# Binder edits at the interface with a Spirurina exonuclease domain-containing protein

The target was an exonuclease domain-containing protein from Spirurina.

Target sequence: MNPILKSLHSHVLPSFLHKFSTSYGHFAKTGSWKYLTQSASIPKIQAMNQKIPATNKQSFDYFLVLDFEATCEEGIKIMPHQEIIEFPVIQLSGENLEEVGRFHRYVRPTERPILTSFCTDLTGIVQETVANQETLPDVLNAFDKWLIDSNLINADRSMKSLFTFITCGDWDLGVLLPSEANYRNLELPEQAF

Starting binder sequence: EVKVLGYITIDPLGPGEEPGTYTYRVTRHTADPDDPDGVIETILEEVTAKPEDILAVFRAFAQ

Structure prediction before any mutation:
């Protein structure tokens, strides 16, 4: 067994790694086939589409592996808005890639509080798991506190350690979180570089 | 408008030459300091590995 997998027995990291074993792992998160065409259609603002030179490589102290789950509906876009229902983050040491911390919350959806059977089958999340949980604004506040308590940021939210998020594909941080935050008029915690 | 200012994505591009491997693109996403609506995508690496080994590729970026 890979040492990283051996040290990470929770469902969060095995579920995240599973997405790399299929050519459509990113597709399941987006609910559309646009990922394959978007890969061919690189975003128009790639002004600096080049590898970072070795002399300018950043040496991250930590990686935060993140893998949201969200409300969904079979065959159509869920209305009125897709909502995060699981907020899992694994903190890996940049030195040896061992888990050194984690933040894990279920999140109560408010716009569509009753999960579809399709969503439960896809995510493994049942109604009772989310029914009495904190909402996304409270979970974001808890995540901010966790960043402070984990010595990743200072109490004034300035950087204390050099870290970055890792996701499979662009959906979680490029689409889902910004879209729900905008829908709810939320500000996201700053992530410094 | 809310956006996440910086993160790394790992995107499977397709199967590798050896069975059980895939080629992945590792991309850094950062806000464009000259465009409030802009995102800069920087390809850090394309690597072929087994799915269970993909996180080990980040040791090159942590060094």
């Amino acid at each position: 067994m890979n040492p990283i997998l051996k040290s990470l027995h929770s469902h969060v990291l095995p579920s995240f790694l599973h997405k790399f074993s299929t050519s459509y792992g990113h597709f399941a998160k987006t609910g559309s086939w646009k990922y394959l065409t978007q890969s061919a259609s690189i975003p128009k603002i790639q002004a600096m589409n080049q590898k970072i030179p070795a002399t300018n490589k950043q040496s991250f102290d930590y990686f935060l592996v993140l893998d949201f789950e969200a409300t969904c509906e079979e065959g159509i876009k869920i209305m009125p808005h897709q909502e995060i229902i699981e907020f899992p983050v694994i903190q890996l040491s940049g030195e040896n890639l061992e888990e050194v911390g984690r933040f894990h919350r279920y999140v109560r959806p408010t716009e569509r509080p009753i999960l579809t059977s399709f969503c439960t089958d896809l995510t493994g999340i049942v109604q009772e798991t989310v029914a009495n949980q904190e909402t996304l604004p409270d979970v974001l506040n808890a995540f901010d506190k966790w960043l402070i308590d984990s010595n990743l940021i200072n109490a004034d939210r300035s950087m204390k350690s050099l870290f970055t998020f890792i996701t499979c594909g662009d959906w979680d941080l490029g689409v889902l979180l910004p879209s729900e935050a905008n829908y709810r008029n939320l500000e996201l915690p700053e992530q410094a570089f | 408008e809310v956006k996440v200012l910086g993160y790394i994505t790992i995107d499977p591009l397709g199967p590798g030459e050896e069975p059980g491997t895939y080629t992945y693109r590792v991309t850094r996403h950062t806000a464009d300091p000259d465009d409030p609506d802009g995102v800069i995508e920087t390809i850090l690496e394309e690597v072929t590995a087994k799915p269970e080994d993909i996180l080990a590729v980040f040791r090159a970026f942590a060094q």

All structures and binding effects described here were computed rather than measured.

## The second strand and the helix

The p.Tyr22Trp variant was predicted to bind about as well as the starting design, which remained the running best. In the binder's second strand, Tyr22 had rested against target Ser21, whereas the larger tryptophan met target Tyr24 in a shifted pose. Binder Val2 also lost contact with target Asn182, and the new aromatic pairing brought no net benefit.

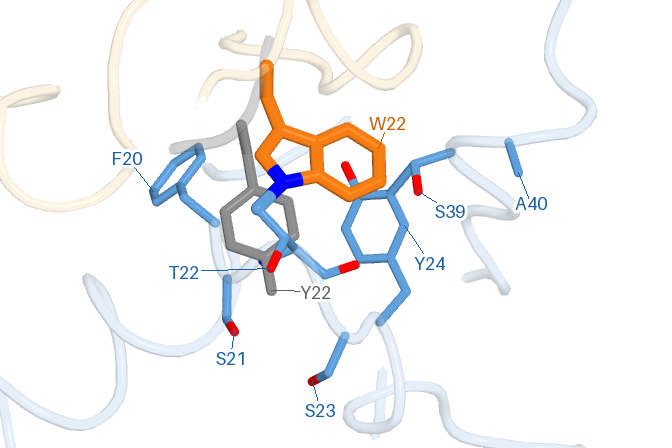
The p.Tyr22Trp edit, with the old side chain in gray, the new one in orange and target residues, including Phe20, Ser21 and Tyr24, in blue. Throughout, dashed lines are the polar contacts of just the one model drawn; some don't hold up in repeat predictions, and the text doesn't count them.

According to the model, p.Glu52Leu likely diminished binding. Glu52, in the binder's helix, had lain against target Leu5, but leucine found no stable partner despite being more hydrophobic. The pose moved, bringing binder His29 to target Asp170 and separating binder Val2 from target Asn182. The losses may have outweighed that gain, and the edit was dropped.

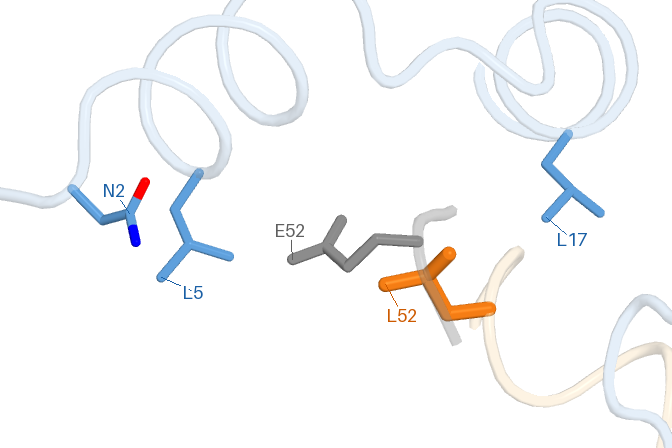
The p.Glu52Leu edit with target Asn2, Leu5 and Leu17.

Next to the running best, the p.Phe58Val variant was predicted to bind better, and it was carried forward. Helix residue Phe58 had contacted target Phe63 and Ile166, while valine only grazed Ile166. Binder Arg59 now reached target Phe63, and binder Ala62 reached target Phe60, although hydrogen bonds to target Ser59 and Asn182 disappeared. Removing the bulky ring may have let the helix settle more comfortably against this hydrophobic surface.

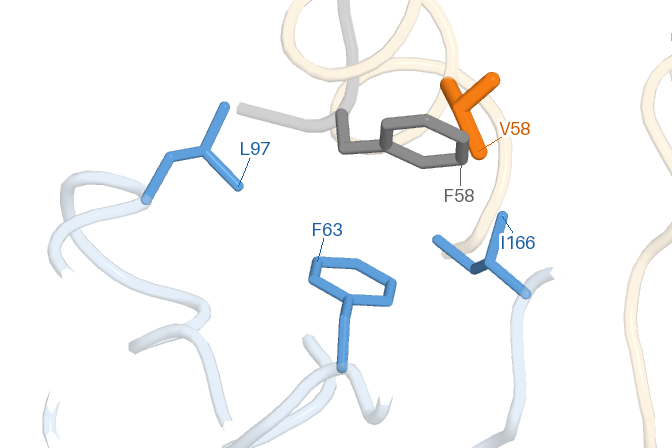
The p.Phe58Val edit with target Phe63, Leu97 and Ile166.

## The amino-terminal loop, the helix and the first strand

For the p.Val4Pro variant, the computed result was approximate parity with the running best, and the edit was not kept. In the binder's amino-terminal loop, Val4 had nestled among target Leu173, Leu177, Pro178 and Phe193. Proline made no lasting contact. In the altered pose, however, binder Tyr7 met target Asp170 and binder Pro12 met target Phe20, which perhaps compensated.

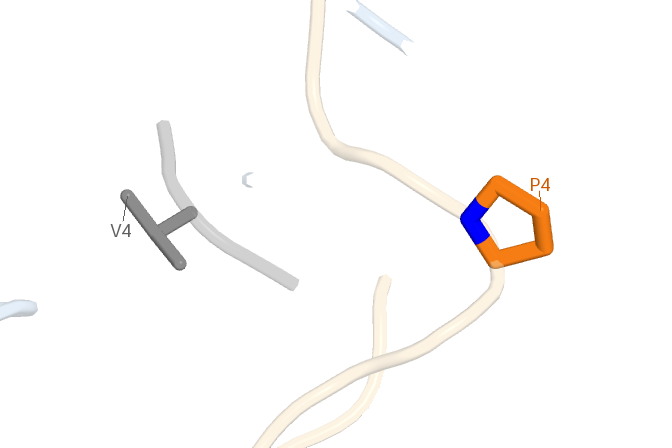
The p.Val4Pro edit, with the old binder overlaid on the new pose and no target residue near enough to draw.

For the p.Arg59Thr variant, predicted affinity stayed roughly level, leaving the running best unchanged. Threonine preserved this helix position's contacts with target Phe63 and Leu97, and a change of pose brought binder Leu55 against target Phe16 and Val65. Arginine's positive charge thus appeared unnecessary beside these nonpolar residues.

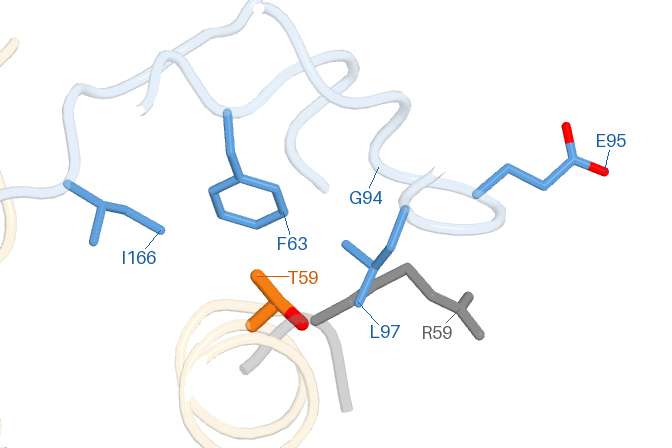
The p.Arg59Thr edit with target Phe63, Gly94, Glu95 and Leu97.

The p.Ile8Arg variant was predicted to bind far worse and was discarded. Ile8 sat in the binder's first strand, its side chain against target Thr164 and its backbone hydrogen-bonded to that of target Phe165 and Thr167. Arginine kept the backbone pairing but turned to target Phe60, which lost its contact with binder Ala62. A long, charged side chain was probably costly in these largely hydrophobic surroundings, whereas β-branched isoleucine suited a strand.

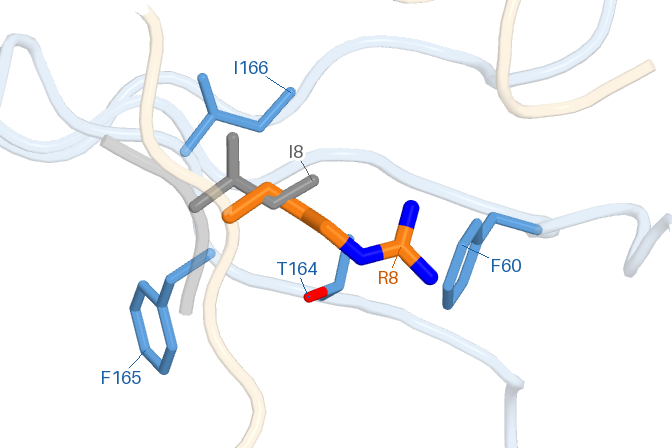
The p.Ile8Arg edit with target Phe60, Thr164, Phe165 and Ile166.

## The binder's loops

The model indicated that p.Leu5Lys likely enhanced binding, and this variant became the running best. Both leucine and lysine merely brushed target Phe193 from the amino-terminal loop, so direct contacts did not explain the gain. The effect may have been indirect: binder Val2 recovered its backbone hydrogen bond to target Asn182, and binder Pro12 came against target Phe20.

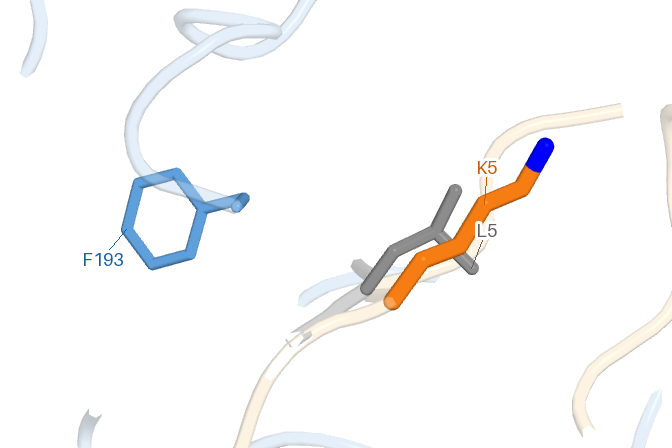
The p.Leu5Lys edit with target Phe193.

Compared with the running best, the p.Asp37Met variant bound about equally well in the prediction and was not retained. Neither side chain at this loop position engaged the target consistently. Elsewhere, binder Thr42 gained contact with target Ile52, while binder Glu41 lost its backbone pairing with target Gln46.

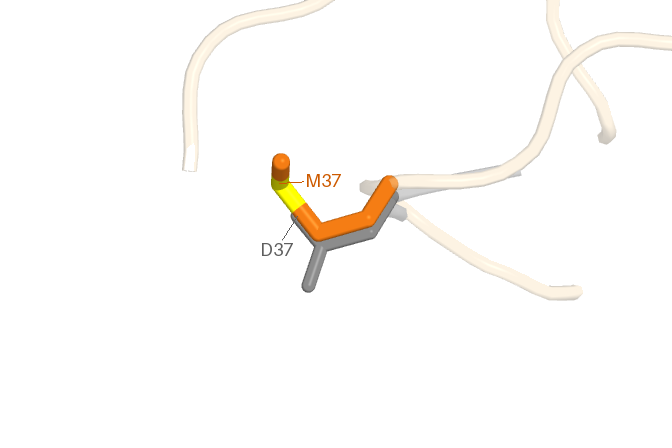
The p.Asp37Met edit, with no target residue close enough to be shown.

Modelled binding of the p.Glu1Asp variant was about on a par with that of the running best, which stayed in place. The edit shortened the binder's first side chain while preserving its charge, and both acids made only glancing contact with target Asn182. The backbone bond between binder Glu41 and target Gln46 was again lost without evident cost.

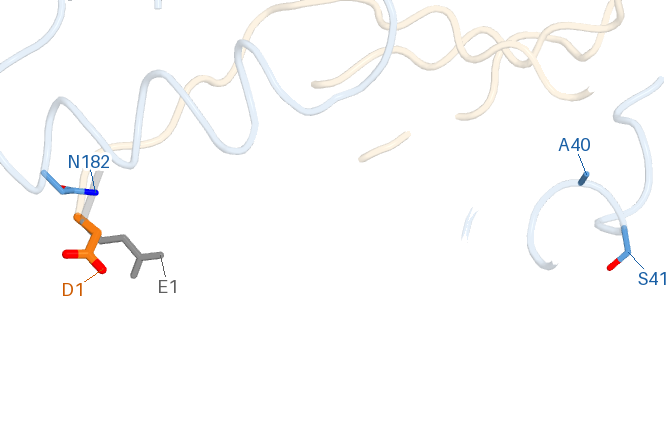
The p.Glu1Asp edit with target Ala40, Ser41 and Asn182.

## The helix face and the entry to the first strand

For the p.Leu55His variant, predicted affinity fell relative to the running best, so leucine was retained. From the helix, Leu55 had touched target Leu17 and Ile166. Histidine instead lay against target Ile4 and Leu97 and hydrogen-bonded to the latter's backbone. Among other rearrangements, binder Gly6 lost its bond to target Thr164, and binder Arg59 left target Phe63. The polar ring seemed a poorer match for this aliphatic patch.

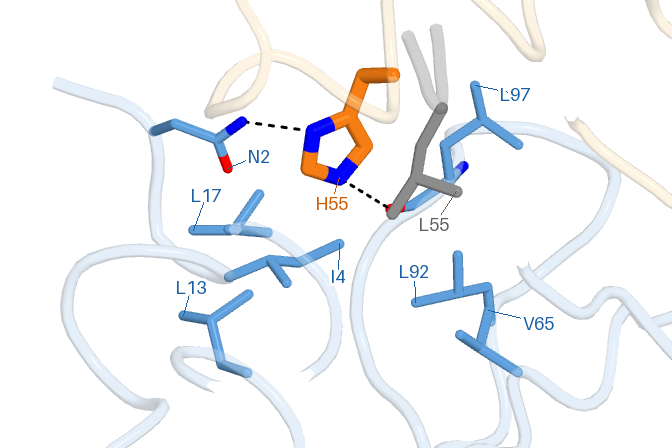
The p.Leu55His edit with target Ile4, Leu17, Val65 and Leu97.

The p.Gly6Asn variant was predicted to bind better and became the running best. Just before the binder's first strand, Gly6 had offered only backbone hydrogen bonding to target Thr164. Asparagine kept this and added side-chain hydrogen bonds to target Thr164 and to the backbone of target Phe163 and Ala192. It also rested against target Thr164 and Phe193, and its backbone paired with target Phe165 and Phe193. Binder Lys5 and Tyr7 gained backbone bonds as well. The amide, able both to donate and to accept hydrogen bonds, plausibly anchored the loop and extended the strand pairing.

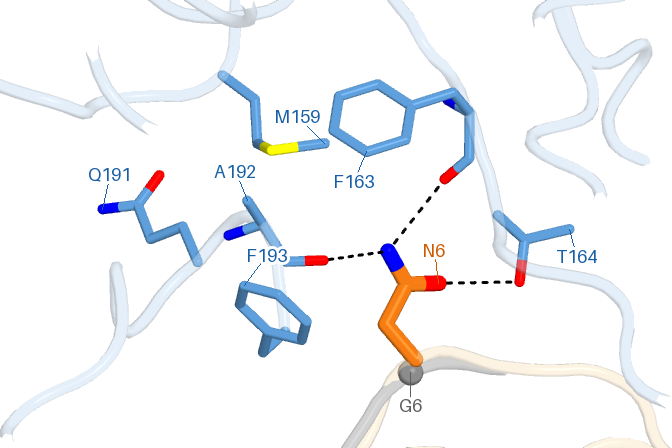
The p.Gly6Asn edit with target Phe163, Thr164, Ala192 and Phe193.

## The surface around target Phe20 and the outlying contacts

By the model's account, p.Tyr22His likely had little effect on binding, and it was not adopted. Histidine preserved the second strand's contact with target Ser21, while a shifted pose paired the backbones of binder Gln63 and target Gln58. Together with the tryptophan variant, this suggested that the position tolerated rings of differing size and polarity.

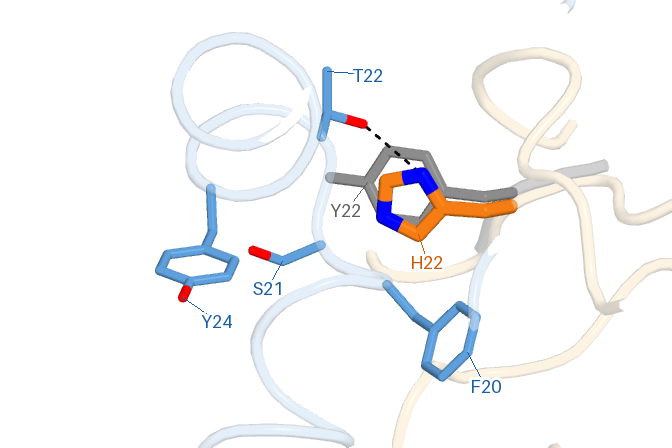
The p.Tyr22His edit with target Phe20, Ser21, Thr22 and Tyr24.

Set beside the running best, the p.Ile10Phe variant was predicted to bind worse and was dropped. Like isoleucine, phenylalanine in the first strand contacted target Phe20 and Ile166 and paired with the backbone of target Thr167 and Gly169. However, binder Pro51 parted from target Phe20 and Ser21, and binder Leu55 from target Leu17. The larger ring may have wedged that end of the helix away, even as binder Val58 gained contacts further along.

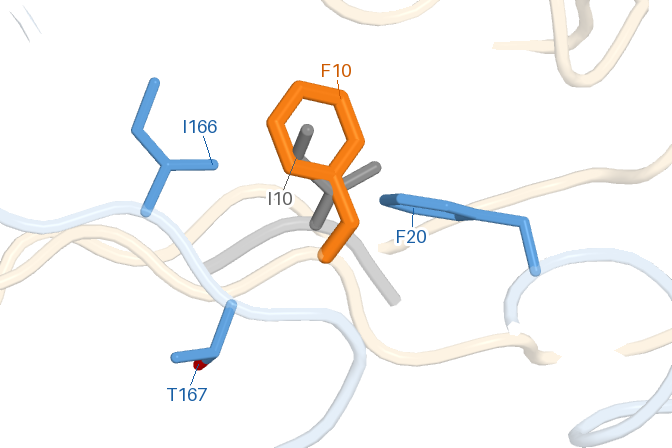
The p.Ile10Phe edit with target Phe20, Ile166 and Thr167.

For the p.Val4Glu variant, the computed result was a large loss of binding, and the running best stood. Glutamate gave up the loop valine's contacts with target Leu173, Pro178 and Phe193, and the changed pose detached binder Val2 from target Ala181 and Asn182. Proline had also vacated this patch without penalty, so the loss of valine's contacts was an insufficient explanation. A charge near a nonpolar surface, together with the release of Val2, was the more likely cause.

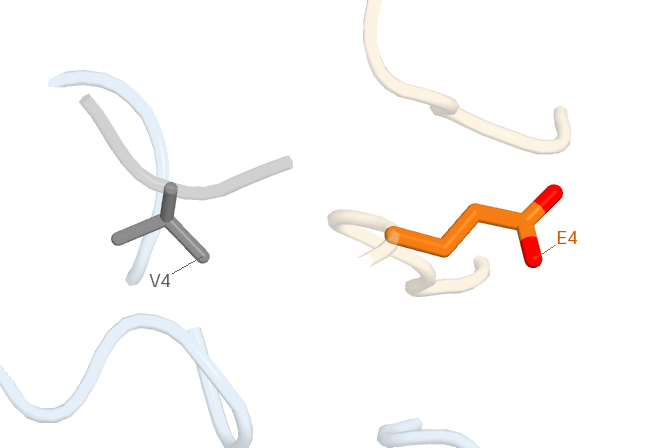
The p.Val4Glu edit, with the old binder superimposed on the new pose and no target residue within drawing range.

For the p.Arg59Ala variant, expected affinity remained about level, and the edit was not carried forward. In the running best, helix residue Arg59 contacted target Phe63 and Leu97 and also hydrogen-bonded to the backbone of target Gly94 and Glu95. Alanine, in a shifted pose, kept only the nonpolar contacts. As with threonine, these appeared sufficient.

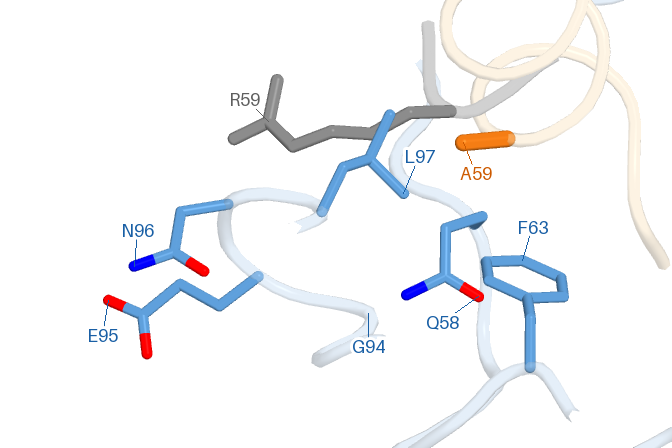
The p.Arg59Ala edit with target Phe63, Gly94, Glu95 and Leu97.

The p.Ile10Lys variant was predicted to bind worse than the running best and was set aside. Lysine maintained the strand's backbone bonds to target Thr167 and Gly169 but abandoned target Phe20 and Ile166. The pose moved, and binder Tyr24 lost its hydrogen bond to the backbone of target Phe20. Taken with the phenylalanine variant, this implied a site suited to a side chain both hydrophobic and compact.

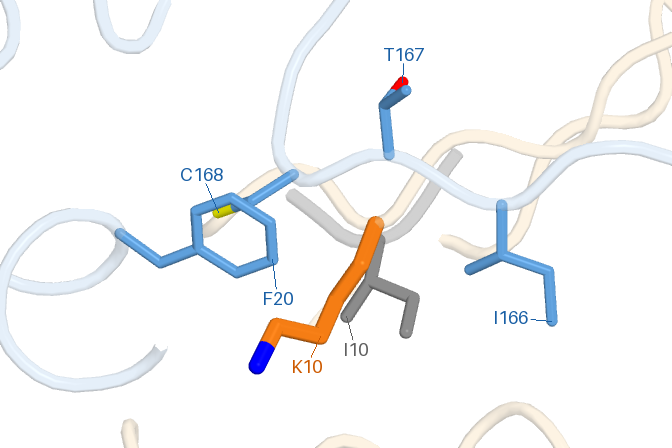
The p.Ile10Lys edit with target Phe20, Ile166, Thr167 and Cys168.

## The interface as a whole

The best design overall carried p.Leu5Lys + p.Gly6Asn + p.Phe58Val. It was predicted to bind far better than the starting design, and its interface was modelled with confidence.

Final binder sequence: EVKVKNYITIDPLGPGEEPGTYTYRVTRHTADPDDPDGVIETILEEVTAKPEDILAVVRAFAQ

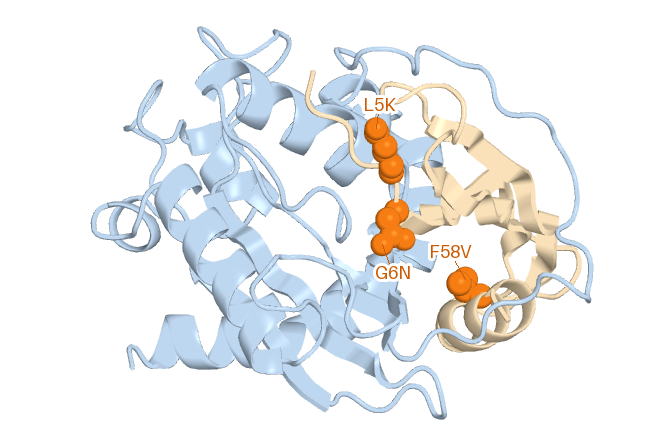
The whole final complex, with the target in pale blue, the binder in pale orange and the side chains that differ from the start as orange spheres.

The predictions favored a binder whose first strand paired with the backbone of target Phe165, Thr167 and Gly169, with compact hydrophobic side chains at binder Ile8 and Ile10 and a hydrogen-bonding amide at Asn6. In the binder's loop, they preferred lysine to leucine at position 5, while Val2 and Val4 covered the target surface around Pro178 and Ala181. In the binder's helix, they favored aliphatic Leu55, valine over phenylalanine at position 58 and glutamate over leucine at position 52.

Binder positions 1, 22, 37 and 59 tolerated the replacements tried. The predictions weighed most heavily against arginine at position 8 and glutamate at position 4, and also against histidine at position 55 and a bulky or charged side chain at position 10.